The patch of target that this binder covers is mostly oily, with a few charges set into it. Part of it is a helix that carries valine, leucine and isoleucine around a single glutamate. Beside that helix runs a strand whose exposed edge can pair, backbone to backbone, with a strand of the binder. The target is a beta-hydroxyacyl-ACP dehydratase from Phycisphaerae, one of a family of enzymes that remove water during fatty acid synthesis. What is called a binding effect here is a computational prediction, and the structures are computed too; nothing was measured.

Target sequence: MQFTLVDRLLELDPGKSIVMTKQVSLAEEYLADHFPRFPVLPGVLMLEAAIQASAWLVRSTLDFSASVVTLKTARGVRYGAFVAPGHTLQIRADAVDIQADRSDLKIRGIVDGETAIQGRLELRHINLSTLDPAMAAIEKKLIETLRFRWQDLQRDAMMNKAVA
Starting minibinder sequence: DDFFILVYPKPLEDKKGKKVFLYVVKDPITGTFRVFIERKNGKDIDVEGVDVPKSLEELLEFIKKKLKDFGELAEEVIKELKRLLQ

Here is the predicted structure of the unmutated complex.
């Protein structure tokens, strides 16, 4: 079974901060059946959610100039209580610095009013075509896919505000 | 198989007795692999992220280099990742 993320955008302050949510399900916890189960899943899941939220802030701020935005380092990471299936993780990322090829962010994740993760992220911004010129066409398609998904996240966020 | 997060179950121990955890994540959007090497640092946790292109050979070679101080456990990890990521 594939690990399925439900990512929703709650708030965006362009260039400054983002708030997103991730729904955690029981099926996702058992993806570790290809690697033995369970004992580190909450930490890995929470950190990945924080990286994804931070990457959306960075990508949208830089108008999708890079095809890959990924973790270089995370420092001072603390995991809180174990996150049970059926709960929603809310991630906030605040940009400390966003540059063309790197960014620095503070992150905090909350589940049921409790801090589940906090830390400081340094991200790298890479173009696949710089690593391998033959990847230029794949890179273009990838960036287009990222823009479409970002548009969907923003549309979903606007509809939820309109209902509220 | 297109798994978003693959977690290696055992802490790895380097030659100095320090424990690390290895996570391999396939980015669900870009299809690229991310490797996290998680180390304890007092009460905090430090994570080194390594991102490689969509080449299984490059991913395995990079992990092999990062795990060279883990001896026989490194060989087990490489074998299992190769099985799961092909």

In the starting model, the binder's strand 5 pairs with target K72, A74 and V77. Binder D44 forms a salt bridge with target R78, and binder R34 forms one with target E48. Binder I5, V7 and Y23 gather around target V44, while I29 and T30 reach L146 and L142. This design is the first template, and it is replaced only where the text says so.

Problem: Is it correct to say that the P9L, D44E, V47I variant is predicted to outperform the template in binding the target? P9 sits in a binder loop; D44 and V47 lie on strand 5.

Solution: Incorrect; it is predicted to underperform by a wide margin, and the template stays. There, P9 packs against target F35, D44 pairs with R78, and V47 nestles against L47, L71 and A74. The candidate settles into no reliable pose, so its new contacts can't be read. V47I adds bulk to an already packed spot, which may hurt, but the three edits are not separated.

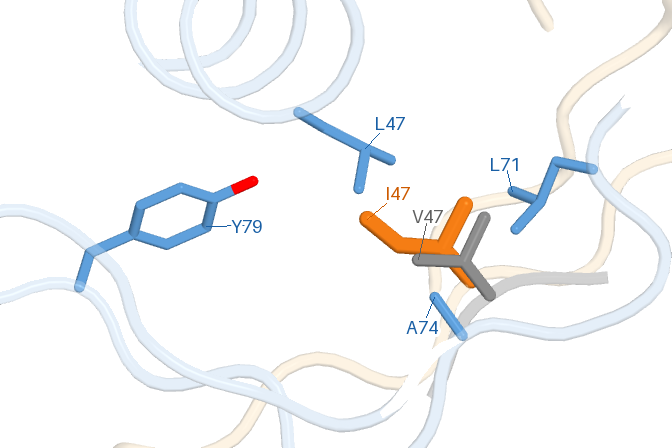
Close-up of V47I, with the old side chain in gray, the new one in orange and target residues L47, L71, A74 and Y79 in blue. Each close-up shows one of several predicted models, with close polar atoms joined by dashes; the discussion ignores those that don't recur across predictions.

Problem: Would you expect L6K with Y23L to loosen this binder's hold on the target? L6 is on strand 1 and Y23 on strand 3.

Solution: No, the predicted hold is about unchanged, and the template stays. L6 packs against target F35, while K6 only grazes H34. At position 23, tyrosine and leucine both pack against V44. Leucine is still oily, which probably keeps that second contact alive.

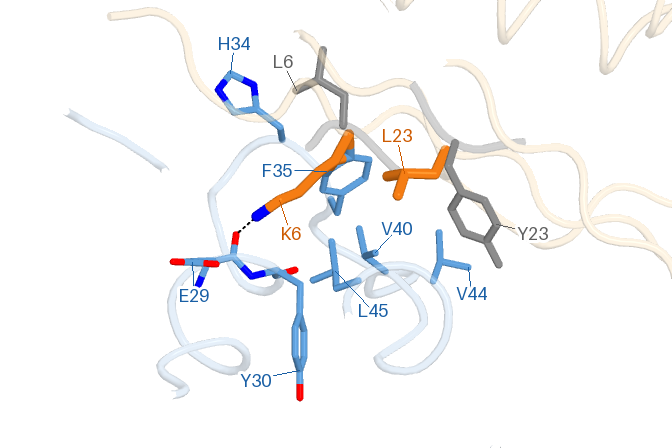
Close-up of L6K and Y23L, with target residues including H34, F35 and V44.

Problem: For my report I need a short answer, if you would be so kind: what is the predicted effect of D1S plus Y23F on binding? D1 starts the chain, in a loop; Y23 is on strand 3.

Solution: Expected to have almost no effect, so the template stays. Neither D1 nor S1 holds a steady contact with the target. F23 packs against target V44 just as Y23 does, so the oily ring seems to be enough there. A new salt bridge between binder D51 and target R124 brings no visible gain.

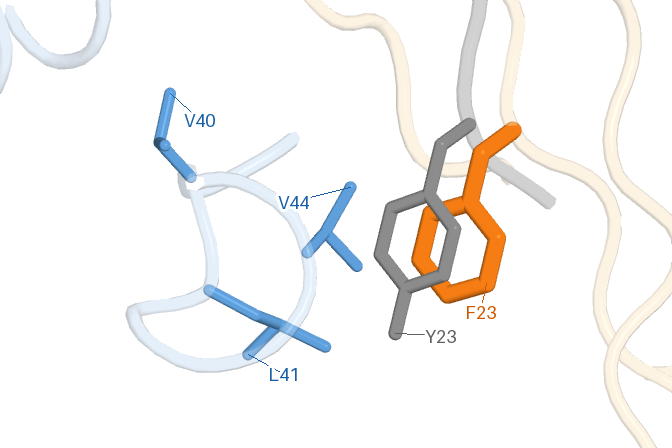
Close-up of Y23F beside target residues V40, L41 and V44.

Problem: Can you tell me whether I5E and F36V improve or worsen predicted binding to the target? I5 is on strand 1 and F36 on strand 4.

Solution: They improve it, by a plain margin in the prediction, and the pair becomes the new template. The local contacts alone would not suggest this. I5 packs against target F3, V44, L45 and E48, while E5 merely brushes M1 and Q2. F36 packs against I51 and L71, and V36 touches nothing steadily. But the pose shifts: binder D2 gains a salt bridge with target R149, and binder F3 packs against Q2 and T4. Those gains may compensate, though neither edit can be credited alone.

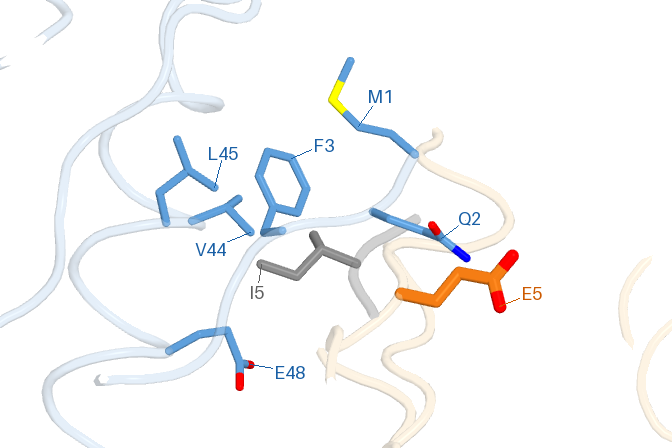
Close-up of I5E, with target residues M1, Q2, F3, V44, L45 and E48.

Problem: Is it correct to say that the D2H, D44E, V50S variant is predicted to outperform the template? D2 and V50 are in loops; D44 is on strand 5.

Solution: Correct; it is predicted to outperform it plainly, and all three edits enter the template. H2 gives up the salt bridge with target R149 and only skims T4, L5 and L146. E44 keeps D44's salt bridge with R78, as expected when the charge is preserved. S50's backbone hydrogen-bonds to R124, where V50 had no steady contact. Elsewhere, binder Y23 gains a hydrogen bond to E48, T30 packs against L128 and K54 against D132, while V25 loses E48 and I29 loses L146 and R149. The gain belongs to the set.

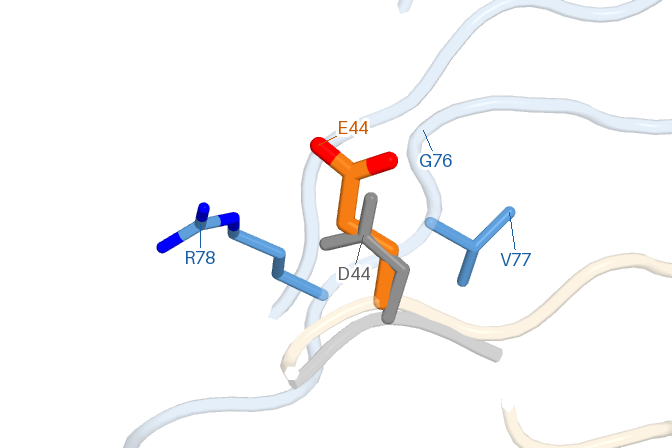
Close-up of D44E beside target residues G76, V77 and R78.

Problem: Would you expect F4Y, I29R and V47L together to loosen the predicted hold on the target? F4 and I29 are in loops; V47 is on strand 5.

Solution: Yes, they are predicted to loosen it greatly, and the template stays. F4 packs against target L5, and Y4 turns to E48. I29 packs against L142 and T145, while R29 only skims that helix. Leucine at 47 keeps the backbone pairing with A74 but loses contact with L71 and V77. Binder Y23 also loses its hydrogen bond to E48. Arginine's charge probably suits the oily surroundings of L142 poorly, but the edits are not isolated.

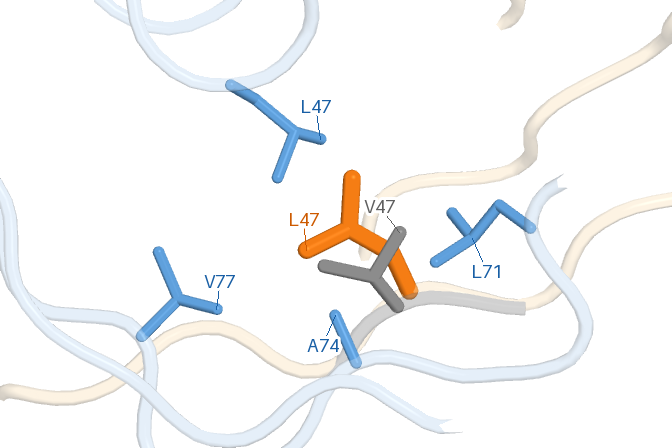
Close-up of V47L, with target residues L47, L71, A74 and V77.

Problem: For a quick note, if you would: what is the predicted effect of L6K plus K54A on binding? L6 is on strand 1 and K54 in a loop.

Solution: Expected to diminish binding strongly; the template stays. In this template L6 packs against target V44, whereas K6 just reaches D33. K54 packs against D132 and M135, and A54 touches nothing steadily. The pose shifts, and binder F3, F4 and P11 lose Q2, L5 and F38. L6K looked neutral beside Y23L in the starting design, so a charge here may cost more in the present pose, or K54A may matter.

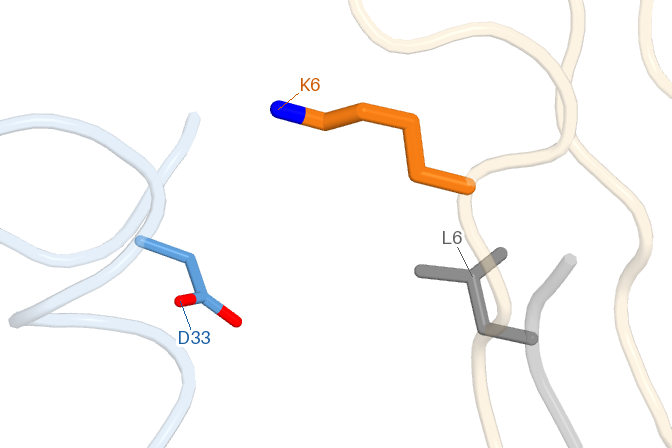
Close-up of L6K, with the old binder laid onto the new pose and target residue D33 drawn.

Problem: Can you tell me whether Y8F, I29Y and S50Q improve or worsen predicted binding? All three positions are in loops.

Solution: They worsen it, by a large predicted margin, and the template stays. Y8 has no steady contact, while F8 packs against target M1. I29 packs against L142 and T145, but Y29 only brushes L128 and L142. S50's backbone hydrogen bond to R124 disappears, and Q50 just skims L71 and K72. Binder Y23 again loses its hydrogen bond to E48. Tyrosine is bulkier than isoleucine and may fit poorly at 29, though the edits came together.

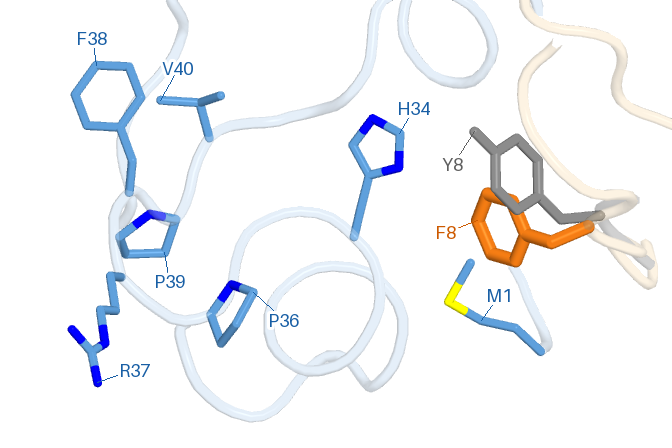
Close-up of Y8F, with target residues including M1, H34, F38 and V40.

Problem: Is it correct to say that the F3R, K54E variant is predicted to outperform the template? Both positions are in loops.

Solution: Incorrect; it is predicted to fall far short, and the template stays. F3 packs against target Q2, and K54 against D132 and M135. The candidate gives no dependable pose to compare. K54E would place a negative charge near D132, so repulsion is a plausible part of the loss, but F3R is not tested separately.

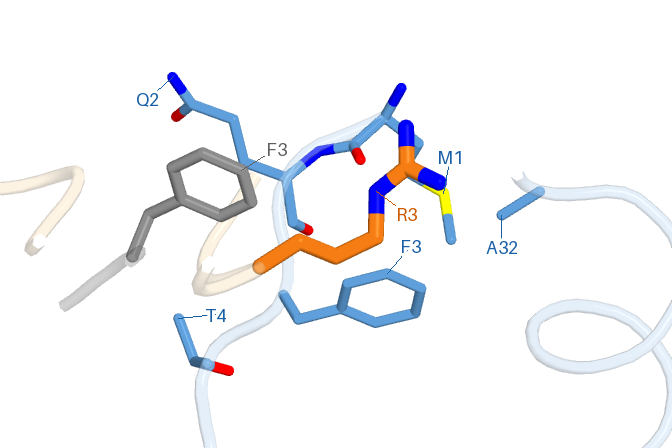
Close-up of F3R, with the variant laid onto the earlier design's pose and target residues M1, Q2, F3, T4 and A32 drawn.

Problem: Would you expect F4V with G49N to loosen the predicted hold on the target? F4 is in a loop and G49 on strand 5.

Solution: Yes, it is predicted to loosen greatly, and the template stays. F4 packs against target L5, and V4 against E48. N49 keeps G49's backbone pairing with K72 and even adds a side-chain hydrogen bond to the backbone of L71. Yet binder Y23 loses its hydrogen bond to E48, F21 loses V44 and T30 loses L128. A side chain where glycine had none may crowd the strand edge.

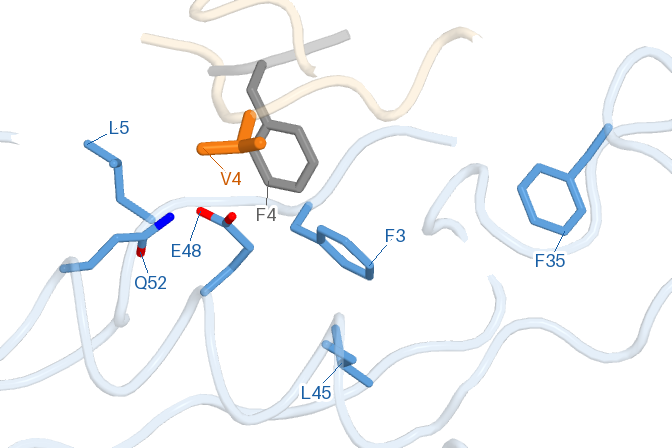
Close-up of F4V, with target residues including L5, F35, L45 and E48.

Problem: In brief, if you would be so kind: what is the predicted effect of K10R plus F21L on binding? K10 is in a loop and F21 on strand 3.

Solution: Expected to have about no effect; the template stays. Neither K10 nor R10 holds a steady contact. F21 packs against target V40 and V44, and L21 keeps only V40. Binder P9 gains F35, while K54 loses D132. Leucine is still oily, which may be enough at 21.

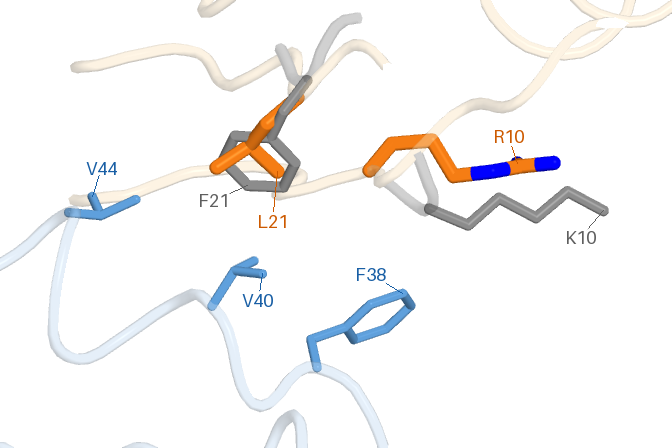
Close-up of F21L and K10R beside target residues F38, V40 and V44.

Problem: Can you tell me whether Y8F, R34Q and S50E improve or worsen predicted binding? Y8 and S50 are in loops, and R34 is on strand 4.

Solution: They worsen it, again by a large predicted margin, and the template stays. R34 holds a salt bridge with target E48 and a hydrogen bond to T70, S50's backbone bonds to R124, and Y8 has no steady contact. No trustworthy pose emerges for the candidate. Glutamine carries no charge, so it cannot replace the salt bridge with E48, a likely but unisolated cause.

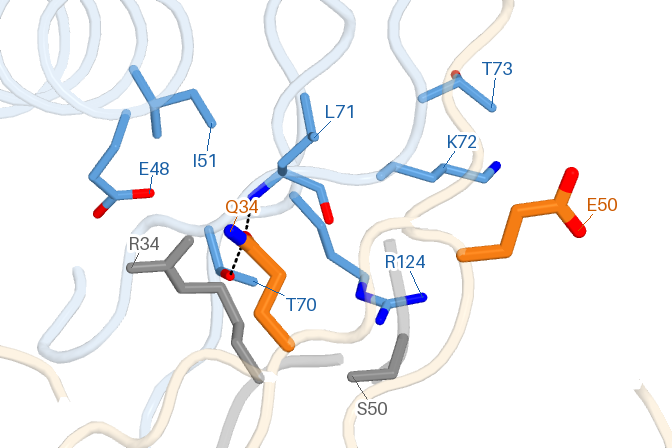
Close-up of R34Q and S50E, with target residues including E48, T70, K72 and R124.

Problem: Is it correct to say that the I45A, K54F variant is predicted to outperform the template? I45 is on strand 5 and K54 in a loop.

Solution: Correct; it is predicted to do plainly better, and both edits enter the template. A45 keeps the backbone pairing and packing with target V77 but lets go of Y79. F54 has no steady contact, where K54 had D132 and M135. The pose shifts, so binder L6 packs against L45 and Y8 against P42 and V44, while P11 loses F38. Alanine's smaller size may allow that shift, but the contacts don't show why F54 would help.

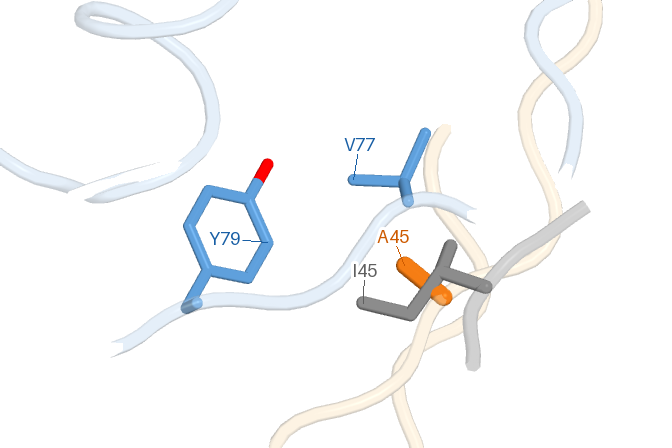
Close-up of I45A beside target residues V77 and Y79.

Problem: Would you expect V36F with V52P to loosen the predicted hold on the target? V36 is on strand 4 and V52 in a loop.

Solution: Yes, it is predicted to loosen greatly, and the template stays. V36 packs against target L71; F36 covers both I51 and L71, as in the starting design. V52 packs against I126, and P52 against L131. The pose shifts, and binder Y8 loses P42 and V44 while F21 loses V44. Phenylalanine's extra bulk may force that shift, though V52P could equally be responsible.

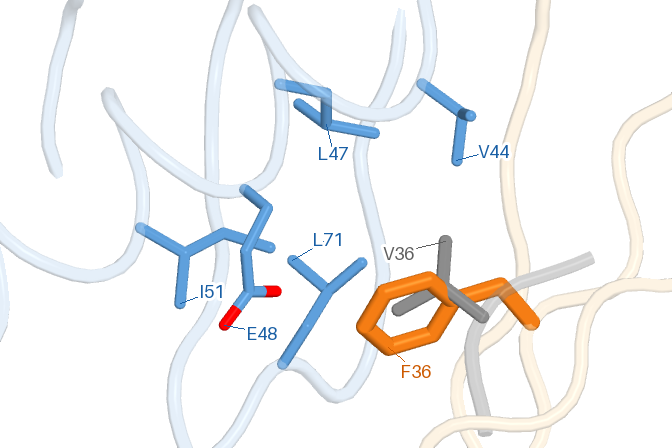
Close-up of V36F, with target residues V44, L47, E48, I51 and L71.

Problem: One more short answer for the report, please: what is the predicted effect of F21N plus G49A on binding? F21 is on strand 3 and G49 on strand 5.

Solution: Expected to diminish binding strongly; the template stays. F21 packs against target V44, and N21 has no steady contact. A49 keeps the backbone pairing with K72 and adds packing on L71. The pose shifts, and binder L6 loses F3 and L45. Polar asparagine probably suits the oily V44 poorly, but G49A may share the blame.

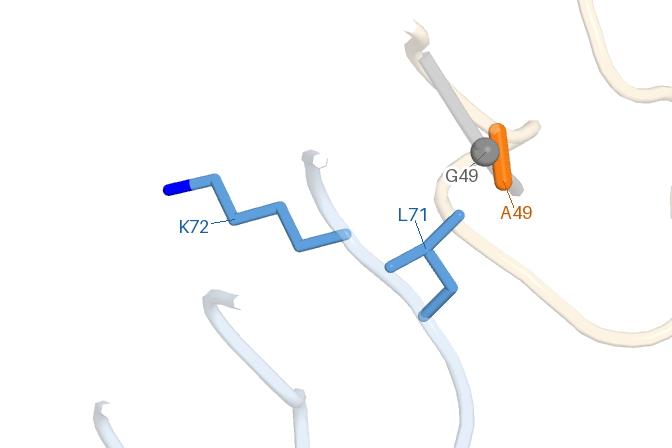
Close-up of G49A beside target residues L71 and K72.

Problem: Can you tell me whether D1W, T30F and A45I improve or worsen predicted binding? D1 and T30 are in loops, and A45 is on strand 5.

Solution: They worsen it, by a large predicted margin, and the template stays. W1, like D1, has no steady contact. F30 keeps T30's packing on target L128, I138 and L142 and adds M135. I45 keeps the pairing with V77 but packs against Y79 instead. The pose shifts, and binder L6 loses L45 while Y8 loses P42 and V44. The added bulk may drive this, but the contacts don't say at which position.

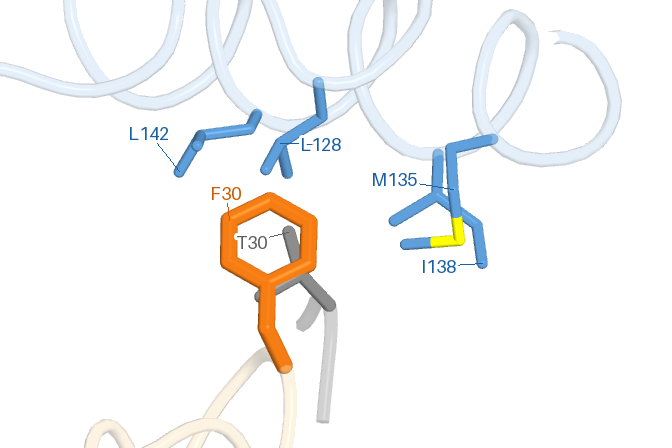
Close-up of T30F, with target residues L128, M135, I138 and L142.

The best design overall is the I45A, K54F candidate, which also carries I5E, F36V, D2H, D44E and V50S. It is predicted to bind far better than the starting design.

Final minibinder sequence: DHFFELVYPKPLEDKKGKKVFLYVVKDPITGTFRVVIERKNGKEADVEGSDVPFSLEELLEFIKKKLKDFGELAEEVIKELKRLLQ

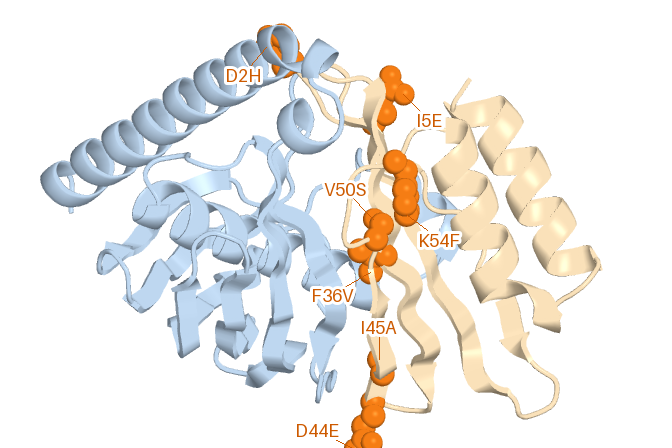
The whole final complex, with the target in pale blue, the binder in pale orange and the side chains that differ from the start as orange spheres.

What does this target want from a binder? The predictions favor a strand 5 that pairs with target K72, A74 and V77, with modest side chains along it. Valine at 47 is the safe choice, since isoleucine and leucine both appear in losing sets. Glycine at 49 is likewise favored over alanine or asparagine, and alanine at 45 over isoleucine, though none of these was tested alone.

Around target V44, positions 21 and 23 call for oily or aromatic side chains. Leucine is tolerated at both, and asparagine at 21 looks risky. Charges have clear partners: a positive one at 34 for E48, and a negative one at 44 for R78, where glutamate works. Near L142, isoleucine at 29 is favored over arginine or tyrosine, and threonine at 30 over phenylalanine. On strand 4, valine at 36 appears in the better designs and phenylalanine does not.

Position 50 does best with serine in these sets, and position 54 with phenylalanine, for reasons the contacts leave open. The habit to avoid is adding bulk or charge to a spot that already fits: several candidates gained local contacts and were still predicted to bind much worse.